# Design review of a nanobody against a DUF1398 domain-containing protein

One lysine stands out in the binding site on this bacterial DUF1398 domain-containing protein. It sits on a strand, while the rest of the site comes from helix and loops, and it offers a positive charge beside a largely nonpolar surface.

Target sequence: MNLKTIKETVEKTLSAQITFPQVVGILLQEGIESYHVDYVRSENRYYTSEGETHLEPVPHDFSAAALEFSAEDVRKTIKRVQAGEINYIEFSKEVLKAGCVYYIAYLKGKKVIYFGREGEFHIEEFPKK

Starting nanobody (VHH) sequence: EVQLLESGGGEVQPGGSLRLSCAASGFPIYTAFMSWYRQAPGKQREWVSEIDLFADTDYAESVKGRFTISRDNAKNTLYLQMSSLRAEDTAVYYCAKAENWDFEKRRYHWGQGTLVTVKP

In silico complex, binder last:
């Protein structure tokens, strides 16, 4: 995987210069099969199918996740970001308020799983016709 | 600026083949959902095929098994290989780039279209 490309996608994500579909396309081109966004640790972790890994620090000053997890609020926030109504910073703040502590994007699995503090979860499959 | 330039249309006999091309600029083609649509005379524009970010493909039932969507990332070009063409395939074919991820509220950037005529 190209570490410069990963660092650039993080920087552009935080500065609202790149969309999630663009990130997905770039990471697939780099051979990444999944990545983790961990708000508690302020880091992203990237995985290839060949077992190559990379940890990228992603500092932020967002408020801690709410204690209770709301899959409905996560789903509503996802719909808004997919419609282009909010950017990644707004999206992150909203899923934290919905109780999300981290999520895993499975690029080959075509889904994202959002996790709460007690193992609550919401599975969001990538849009299909 | 996003631009989509279709080519490869023309006249063909029933049972014949054509390959449509759509040269894309202003974005890497592998970062967007790319689709073909068509509009026959007097009809609404209809979806034909799509290739997603994962290179997975999907087809309208009416063209399944006869049409193949593909892309060349190095040339930033989308293709539609059409085979076993029928009179009902006569239409203007449009290349489309999805501008957002949401299928229910999906917006497209459209090419100008290329005419495919299957002779009676």
């Amino acid at each position: 995987m190209n570490l410069k490309t990963i660092k650039e996608t993080v920087e552009k994500t935080l500065s609202a210069q790149i969309t999630f579909p663009q990130v997905v396309g770039i990471l697939l081109q780099e051979g990444i099969e999944s990545y983790h966004v961990d708000y508690v640790r302020s880091e992203n972790r990237y995985y290839t199918s060949e077992g190559e890994t990379h940890l990228e620090p992603v500092p932020h000053d967002f408020s801690a996740a709410a204690l209770e997890f709301s899959a409905e609020d996560v789903r509503k926030t996802i719909k808004r970001v997919q419609a282009g109504e909010i950017n990644y910073i707004e999206f992150s703040k909203e899923v934290l308020k919905a109780g999300c502590v981290y999520y895993i994007a499975y690029l080959k699995g075509k889904k994202v799983i959002y996790f709460g503090r007690e193992g609550e979860f919401h599975i969001e499959e990538f849009p299909k016709k | 600026e996003v631009q989509l330039l279709e080519s490869g249309g023309g006249e063909v006999q029933p049972g014949g083949s054509l390959r449509l091309s759509c040269a894309a600029s202003g974005f890497p083609i592998y970062t967007a959902f790319m689709s073909w649509y068509r509009q026959a005379p007097g009809k609404q524009r209809e979806w034909v095929s799509e290739i997603d970010l994962f290179a997975d493909t999907d087809y309208a039932e009416s063209v399944k098994g006869r049409f193949t969507i593909s892309r060349d990332n190095a040339k930033n070009t989308l293709y539609l290989q059409m085979s076993s063409l029928r009179a009902e395939d006569t239409a203007v074919y449009y290349c489309a780039k999805a501008e957002n991820w949401d299928f229910e509220k999906r917006r497209y950037h459209w090419g100008q279209g290329t005419l495919v005529t299957v002779k009676p």

Every structure here is a prediction, and every binding outcome is inferred from those structures without any measurement. Residues are numbered sequentially along each chain, not by an antibody scheme.

In the starting model, that lysine, target Lys110, forms a salt bridge with binder Asp56 in CDR2. The binder's Tyr30 and Thr31 in CDR1, and Leu53 and Phe54 in CDR2, lie along the target's helical stretch from Phe20 to Gln29, and framework Asn73 hydrogen-bonds to target Gln29. In CDR3, Trp101 spans the helix and the target's C-terminal loop, Phe103 rests on that loop, and Lys105 pairs with target Glu85. Framework Trp47 lies against target Lys129.

Each mutant is made from the baseline, meaning the best design so far, and is compared with it. The starting nanobody is the first baseline.

1. The CDR2 substitution p.Asp56Lys is predicted to impair binding. Binder Asp56 forms a salt bridge with target Lys110 in the baseline, whereas the mutant cannot be placed reliably on the target, so its contacts are unknown. The likely cause is the charge reversal, which replaces an attractive pair with neighbouring positive charges. Asp56 stays.

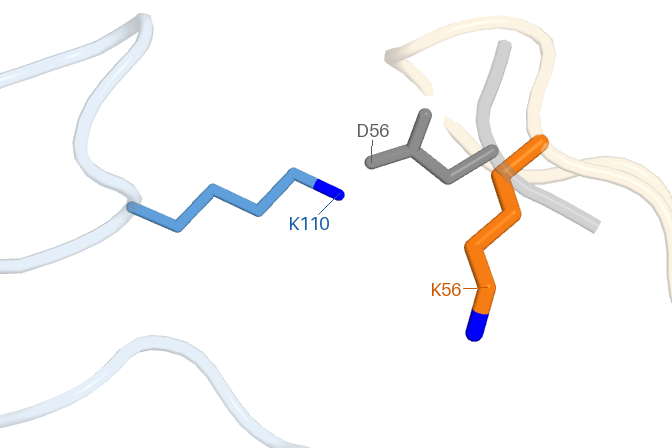
The p.Asp56Lys substitution is shown with the old side chain in gray, the new one in orange and target Lys110 in blue. Throughout, dashed lines are the polar contacts of just the one model drawn; the description keeps to bonds found in a majority of the models.

2. With p.Leu53Trp, also in CDR2, the nanobody is predicted to bind worse. The leucine sits against Pro21 and Val24 on the target helix, and no dependable arrangement emerges with tryptophan. Both side chains are hydrophobic, so the trouble is probably size or shape: a broad, rigid indole may not fit where leucine does. The baseline is unchanged.

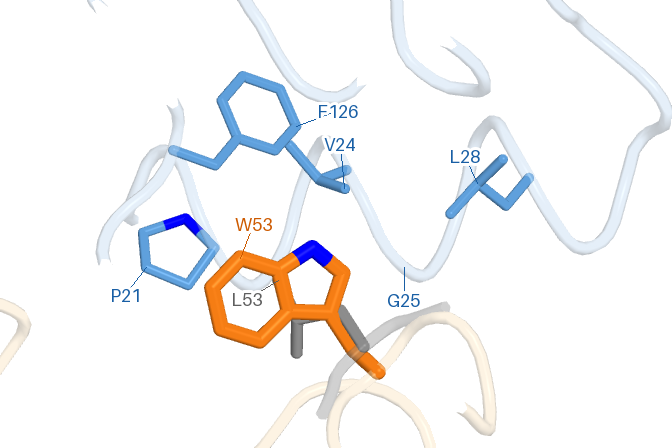
Binder p.Leu53Trp is shown with target Pro21, Val24, Gly25, Leu28 and Phe126.

3. In CDR1, p.Tyr30Thr is predicted to destabilize the complex. The tyrosine covers target Gly25 and Gln29, while the position of the threonine mutant is uncertain. Glycine leaves an open patch on a helix that a large, flat side chain can lie across, and threonine, despite keeping a hydroxyl, is probably too short to do so. Tyr30 is kept.

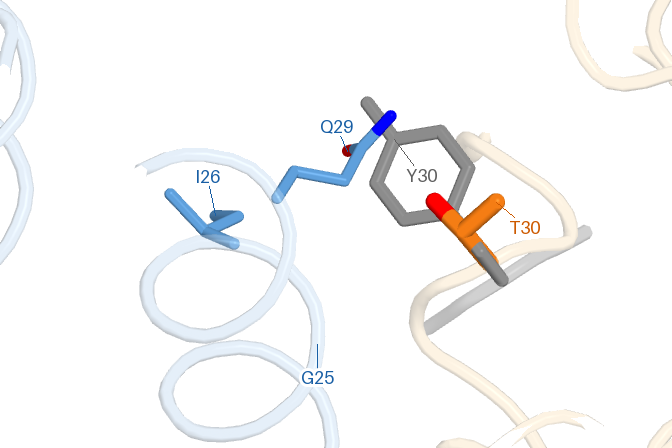
Target Gly25, Ile26 and Gln29 are drawn around binder p.Tyr30Thr.

4. Combining p.Thr31Val in CDR1 with p.Phe103Ile in CDR3 is predicted to impair binding. In the baseline, Thr31 meets target Gln22, and Phe103 lies along target Pro127, Lys128 and Lys129. The mutant's model is too uncertain to show what replaces these contacts. Valine removes a hydroxyl beside a polar glutamine, and isoleucine removes a flat ring from the loop. Either loss could matter, and neither substitution is adopted.

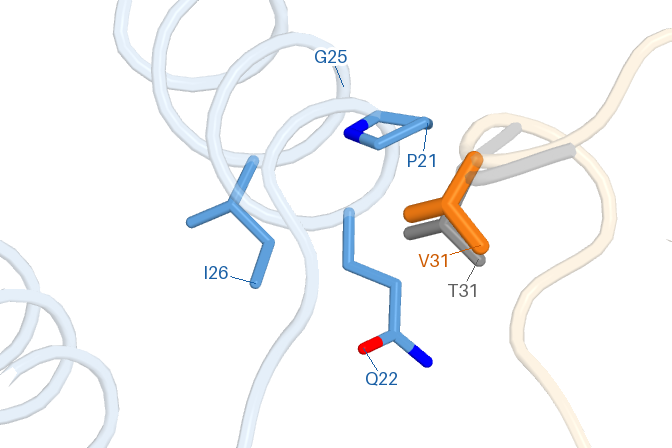
Binder p.Thr31Val appears beside target Pro21, Gln22, Gly25 and Ile26.

5. A mutant carrying p.Leu53Ala in CDR2 and p.Trp101Thr in CDR3 is predicted to bind far worse. Both original residues contact target Pro21 and Val24, and Trp101 also reaches target Phe20, Phe126 and Pro127. With both shortened, no credible binding mode is found. Stripping so much nonpolar surface from a shared patch plausibly explains the large drop, although the part each substitution plays is unknown. The baseline stands.

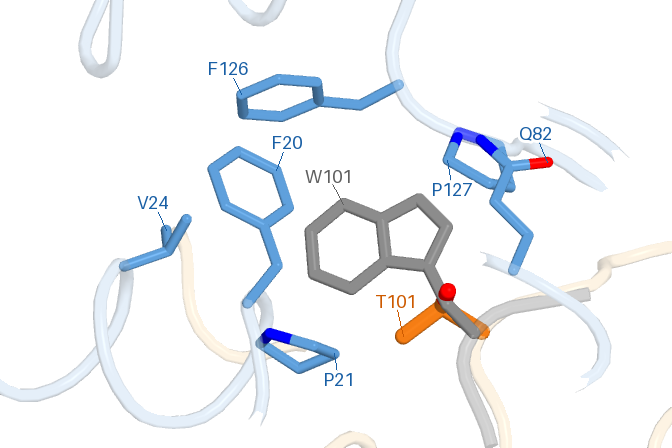
The p.Trp101Thr substitution, with the mutant laid onto the baseline's pose, is shown among target Phe20, Pro21, Val24, Gln82, Phe126 and Pro127.

6. The CDR3 pair p.Asn100Thr and p.Glu104Val is predicted to leave binding about the same. Binder Asn100 only grazes target Gln82 and Ala83, and threonine makes no lasting contact in its place. Position 104 does not engage the target consistently as glutamate or as valine. These positions seem peripheral, which would explain why even removing a charge has little effect. The pair is not carried forward.

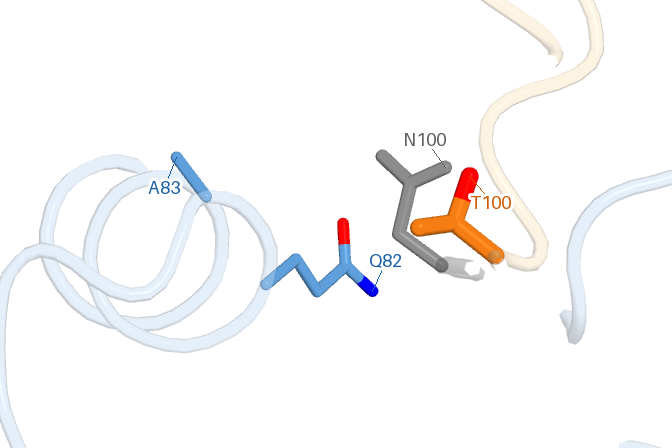
Binder p.Asn100Thr is drawn with target Gln82 and Ala83.

7. Together, p.Phe54Arg in CDR2 and p.Asp102Arg in CDR3 are predicted to destabilize the complex severely. Phe54 nestles among target Val24, Leu28, Lys110 and Phe126, while Asp102 merely brushes target Gln82 and Ala83. Neither arginine can be located with confidence. A positive charge in a nonpolar patch beside a lysine is a plausible cause, but the charge reversal at binder position 102 may also contribute. Both are discarded.

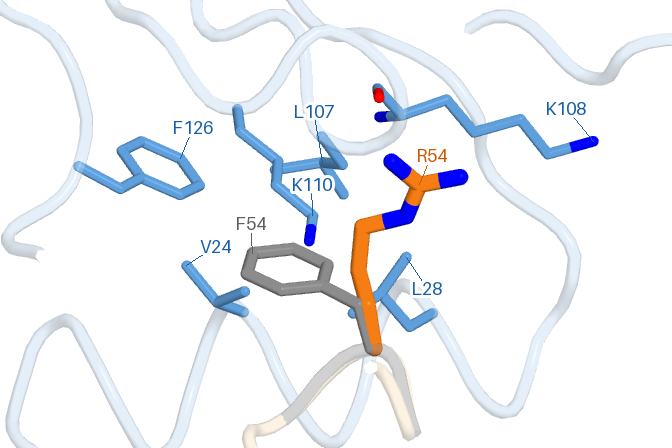
With the mutant superimposed on the baseline's pose, p.Phe54Arg is shown among target Val24, Leu28, Leu107, Lys108, Lys110 and Phe126.

8. The nanobody with p.Phe54Pro in CDR2 and p.Trp101Arg in CDR3 is predicted to bind worse. The original aromatic rings both touch target Val24 and Phe126, linking the helix to the C-terminal loop, and the mutant has no well-defined placement. Proline removes a broad packing surface and constrains the backbone, while arginine brings charge to a hydrophobic area. Their effects cannot be separated, and the baseline keeps both rings.

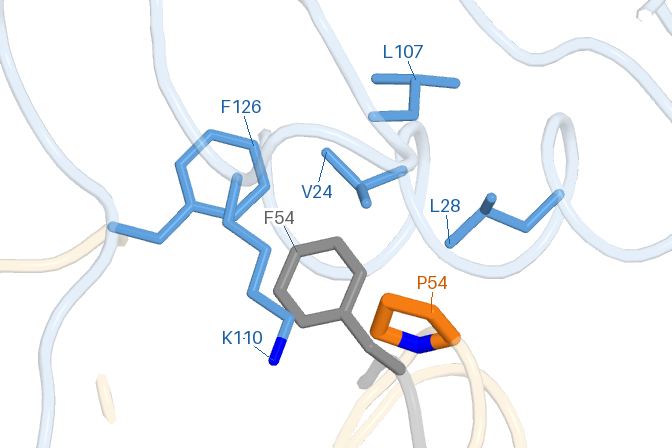
Target Val24, Leu28, Leu107, Lys110 and Phe126 surround binder p.Phe54Pro.

9. Pairing p.Tyr30Arg in CDR1 with p.Leu53Ile in CDR2 is predicted to impair binding greatly. The baseline sets Tyr30 against target Gly25 and Gln29, and Leu53 against target Pro21 and Val24, but the mutant yields no trustworthy contacts. Arginine exchanges a ring for a flexible, charged chain, and isoleucine branches closer to the backbone than leucine. Either or both may spoil the fit along the helix, and neither is retained.

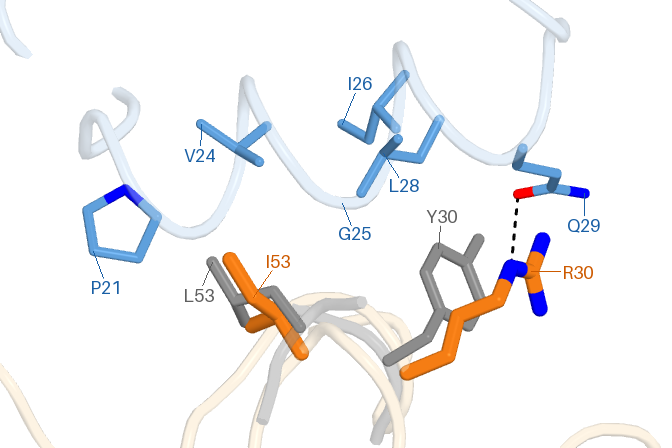
Binder p.Tyr30Arg and p.Leu53Ile are shown with target Pro21, Val24, Gly25, Ile26, Leu28 and Gln29.

10. On its own, p.Tyr30Leu in CDR1 is predicted to destabilize the complex. Tyrosine's contact with target Gly25 and Gln29 gives way to an unresolved binding mode. Since threonine also falls short here, neither a small hydroxyl-bearing side chain nor a hydrophobic aliphatic one seems sufficient. The reach and flat face of tyrosine may be what counts, and it stays in the baseline.

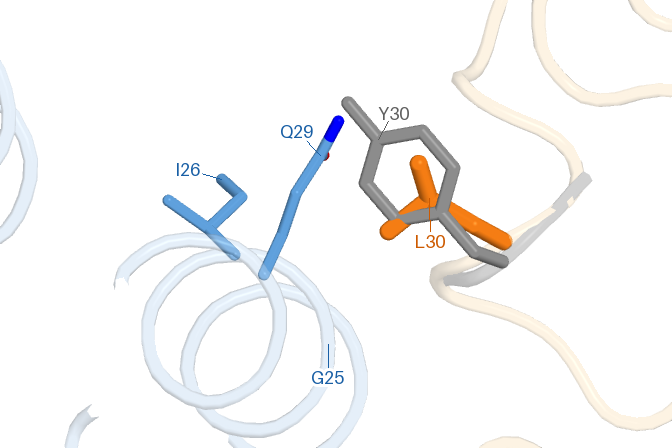
Binder p.Tyr30Leu is drawn next to target Gly25, Ile26 and Gln29.

11. With p.Tyr30Gly in CDR1 and p.Asn100Tyr in CDR3, the design is predicted to bind much worse. Glycine removes the side chain that covers target Gly25 and Gln29, and tyrosine adds bulk where Asn100 skims target Gln82 and Ala83. The resulting complex cannot be modelled with confidence. The outcome agrees with the other Tyr30 replacements, although crowding at binder position 100 could add to it. The baseline remains as it was.

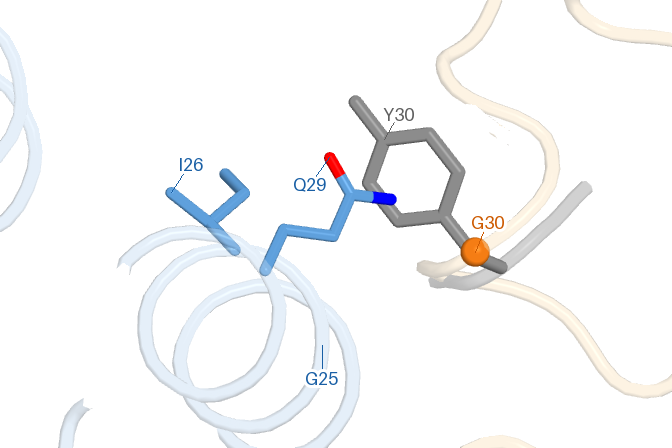
The close-up shows binder p.Tyr30Gly with target Gly25, Ile26 and Gln29.

12. The CDR2 substitution p.Phe54Met leaves predicted binding essentially unchanged. Methionine keeps the phenylalanine's contacts with target Leu28, Lys110 and Phe126, though it loses the one with Val24. This suggests that a sizeable, flexible nonpolar side chain can fill the position and that an aromatic ring is not essential. With no clear gain, Phe54 is kept.

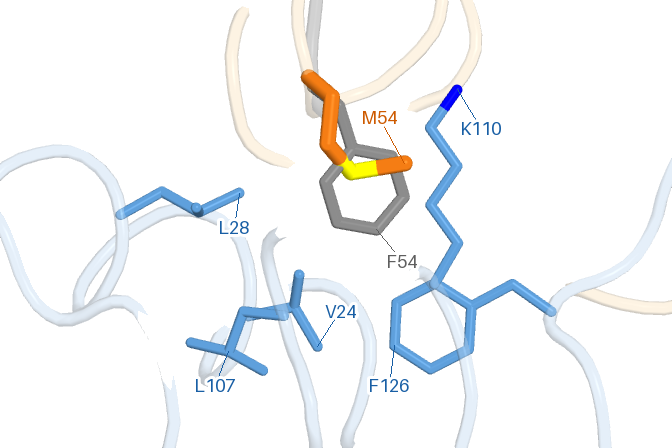
Binder p.Phe54Met appears among target Val24, Leu28, Leu107, Lys110 and Phe126.

13. In CDR1, p.Thr31Leu is predicted to destabilize the complex strongly. Threonine fits against target Gln22, whereas the leucine mutant finds no convincing position on the target. Leucine is larger and lacks the hydroxyl, so it may crowd the helix or suit the polar neighbour poorly. The earlier valine mutant is compatible with a role for the hydroxyl, but it carries a second substitution. Thr31 stays.

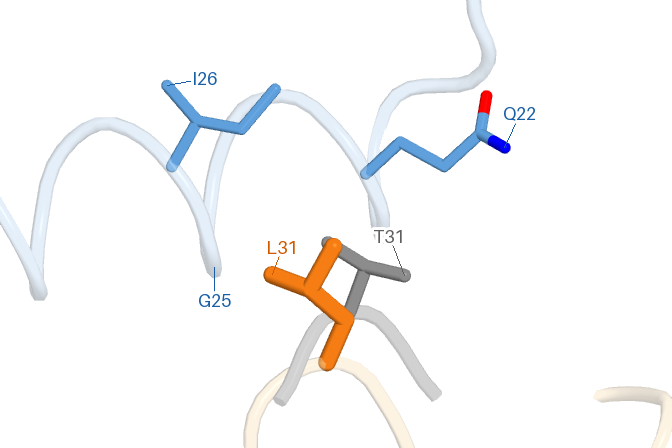
Target Gln22, Gly25 and Ile26 are shown beside binder p.Thr31Leu.

14. The combination of p.Asp52Ser in CDR2 and p.Arg107Gly in CDR3 is predicted to improve binding. Asp52 has only a glancing contact with target Lys110, as does Arg107 with target Ala83, and neither replacement touches the target consistently. The contacts therefore do not explain the gain, and neither substitution can be credited alone. Both enter the new baseline.

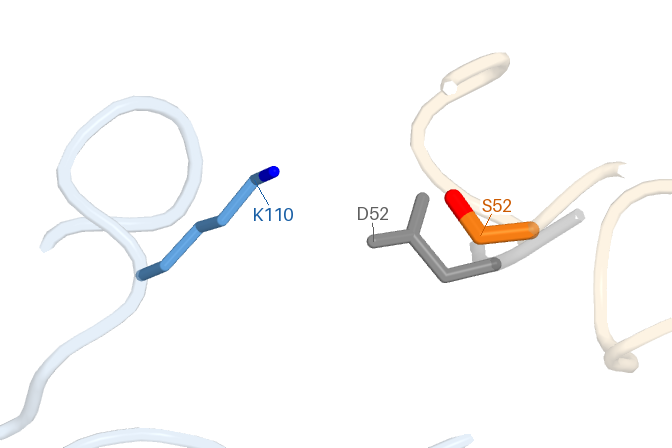
Binder p.Asp52Ser is drawn with target Lys110.

15. Adding p.Asp56Glu in CDR2 to that baseline is predicted to stabilize the complex. Glutamate preserves the salt bridge with target Lys110, while elsewhere binder Leu53 loses contact with target Pro21. The extra methylene may let the carboxylate meet the lysine in a more comfortable geometry. Taken with the lysine mutant at this position, the result points to a preference for negative charge. Glu56 is carried forward.

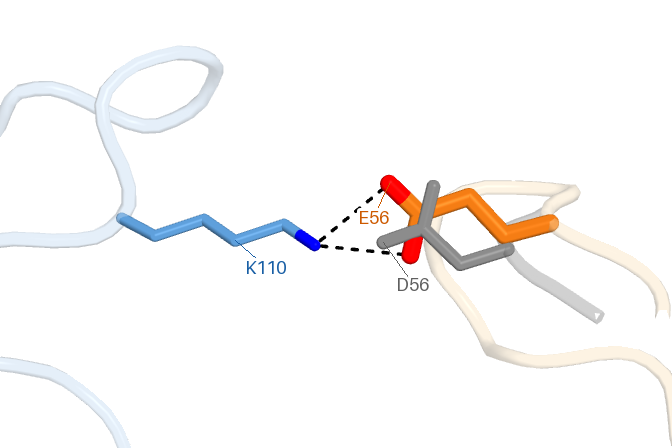
Target Lys110 is shown beside binder p.Asp56Glu.

16. With p.Phe33Pro in CDR1 and p.Ser52Asp in CDR2, the nanobody is predicted to bind better. Position 33 has no persistent target contact before or after, and the restored Asp52 lightly touches target Lys129, where serine has no steady partner. Elsewhere, binder Leu53 regains target Pro21, and binder Asp102 takes over from Phe103 against target Pro127. These shifts suggest an indirect adjustment of the loops, which cannot be assigned to either substitution. Both join the baseline.

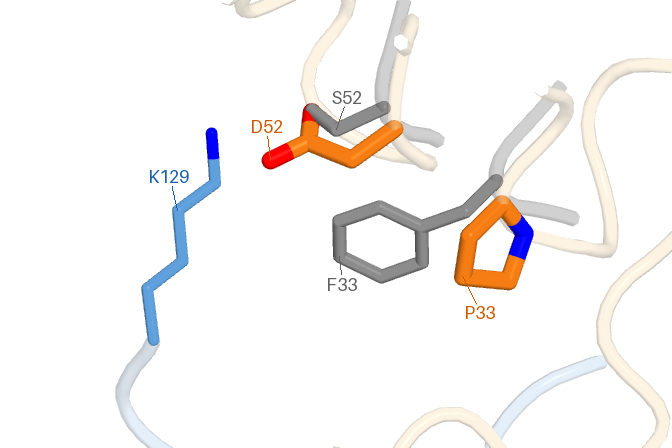
Binder p.Ser52Asp and p.Phe33Pro are shown with target Lys129.

The best design overall is mutant 16, which is predicted to bind far better than the starting nanobody and has a confidently modelled interface. It differs from the start by p.Phe33Pro, p.Asp56Glu and p.Arg107Gly, since position 52 has returned to aspartate.

Final sequence: EVQLLESGGGEVQPGGSLRLSCAASGFPIYTAPMSWYRQAPGKQREWVSEIDLFAETDYAESVKGRFTISRDNAKNTLYLQMSSLRAEDTAVYYCAKAENWDFEKRGYHWGQGTLVTVKP

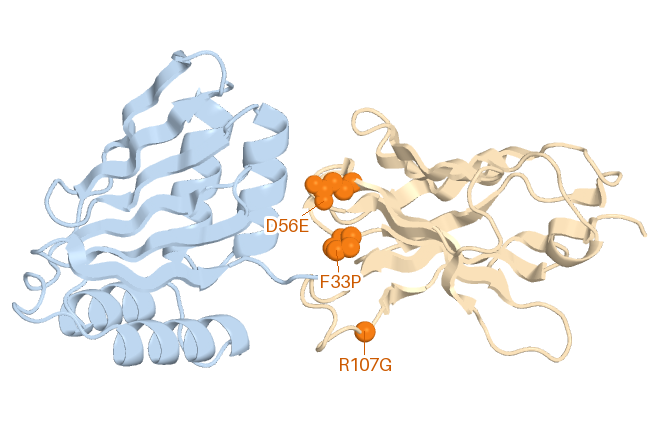
The whole final complex is shown with the target in pale blue, the binder in pale orange and the side chains that differ from the start as orange spheres.

The predictions favor a binder that covers the target helix and the adjoining nonpolar loop residues closely, with acidic side chains facing the nearby lysines. In the final model, binder Glu56 pairs with target Lys110 and binder Asp58 with target Lys129. Glutamate is preferred over aspartate at position 56, while Asp58 is untested, as is binder Asn73 with its hydrogen bond to target Gln29. Binder Pro33 and Gly107 belong to the favored design without making steady contacts, but each arrives with another substitution, so its own value is uncertain.

Along the helix, the models favor tyrosine at binder position 30, over target Gly25, Ile26 and Gln29, and a small, polar threonine at 31, against target Gln22 and Gly25. Leucine suits position 53, on target Pro21 and Val24. Position 54 calls for a large nonpolar side chain near target Leu28 and Phe126, with phenylalanine and methionine about equal. Binder Trp101 spans target Phe20, Pro21, Val24, Phe126 and Pro127 and looks worth preserving, though it is only replaced in paired mutants.

The predictions disfavor lysine at binder position 56, tryptophan at 53, leucine at 31, and shorter replacements for Tyr30. With less certainty, because the evidence comes from paired substitutions, they also argue against shrinking the hydrophobic cluster at positions 53, 54 and 101 or putting arginine into it.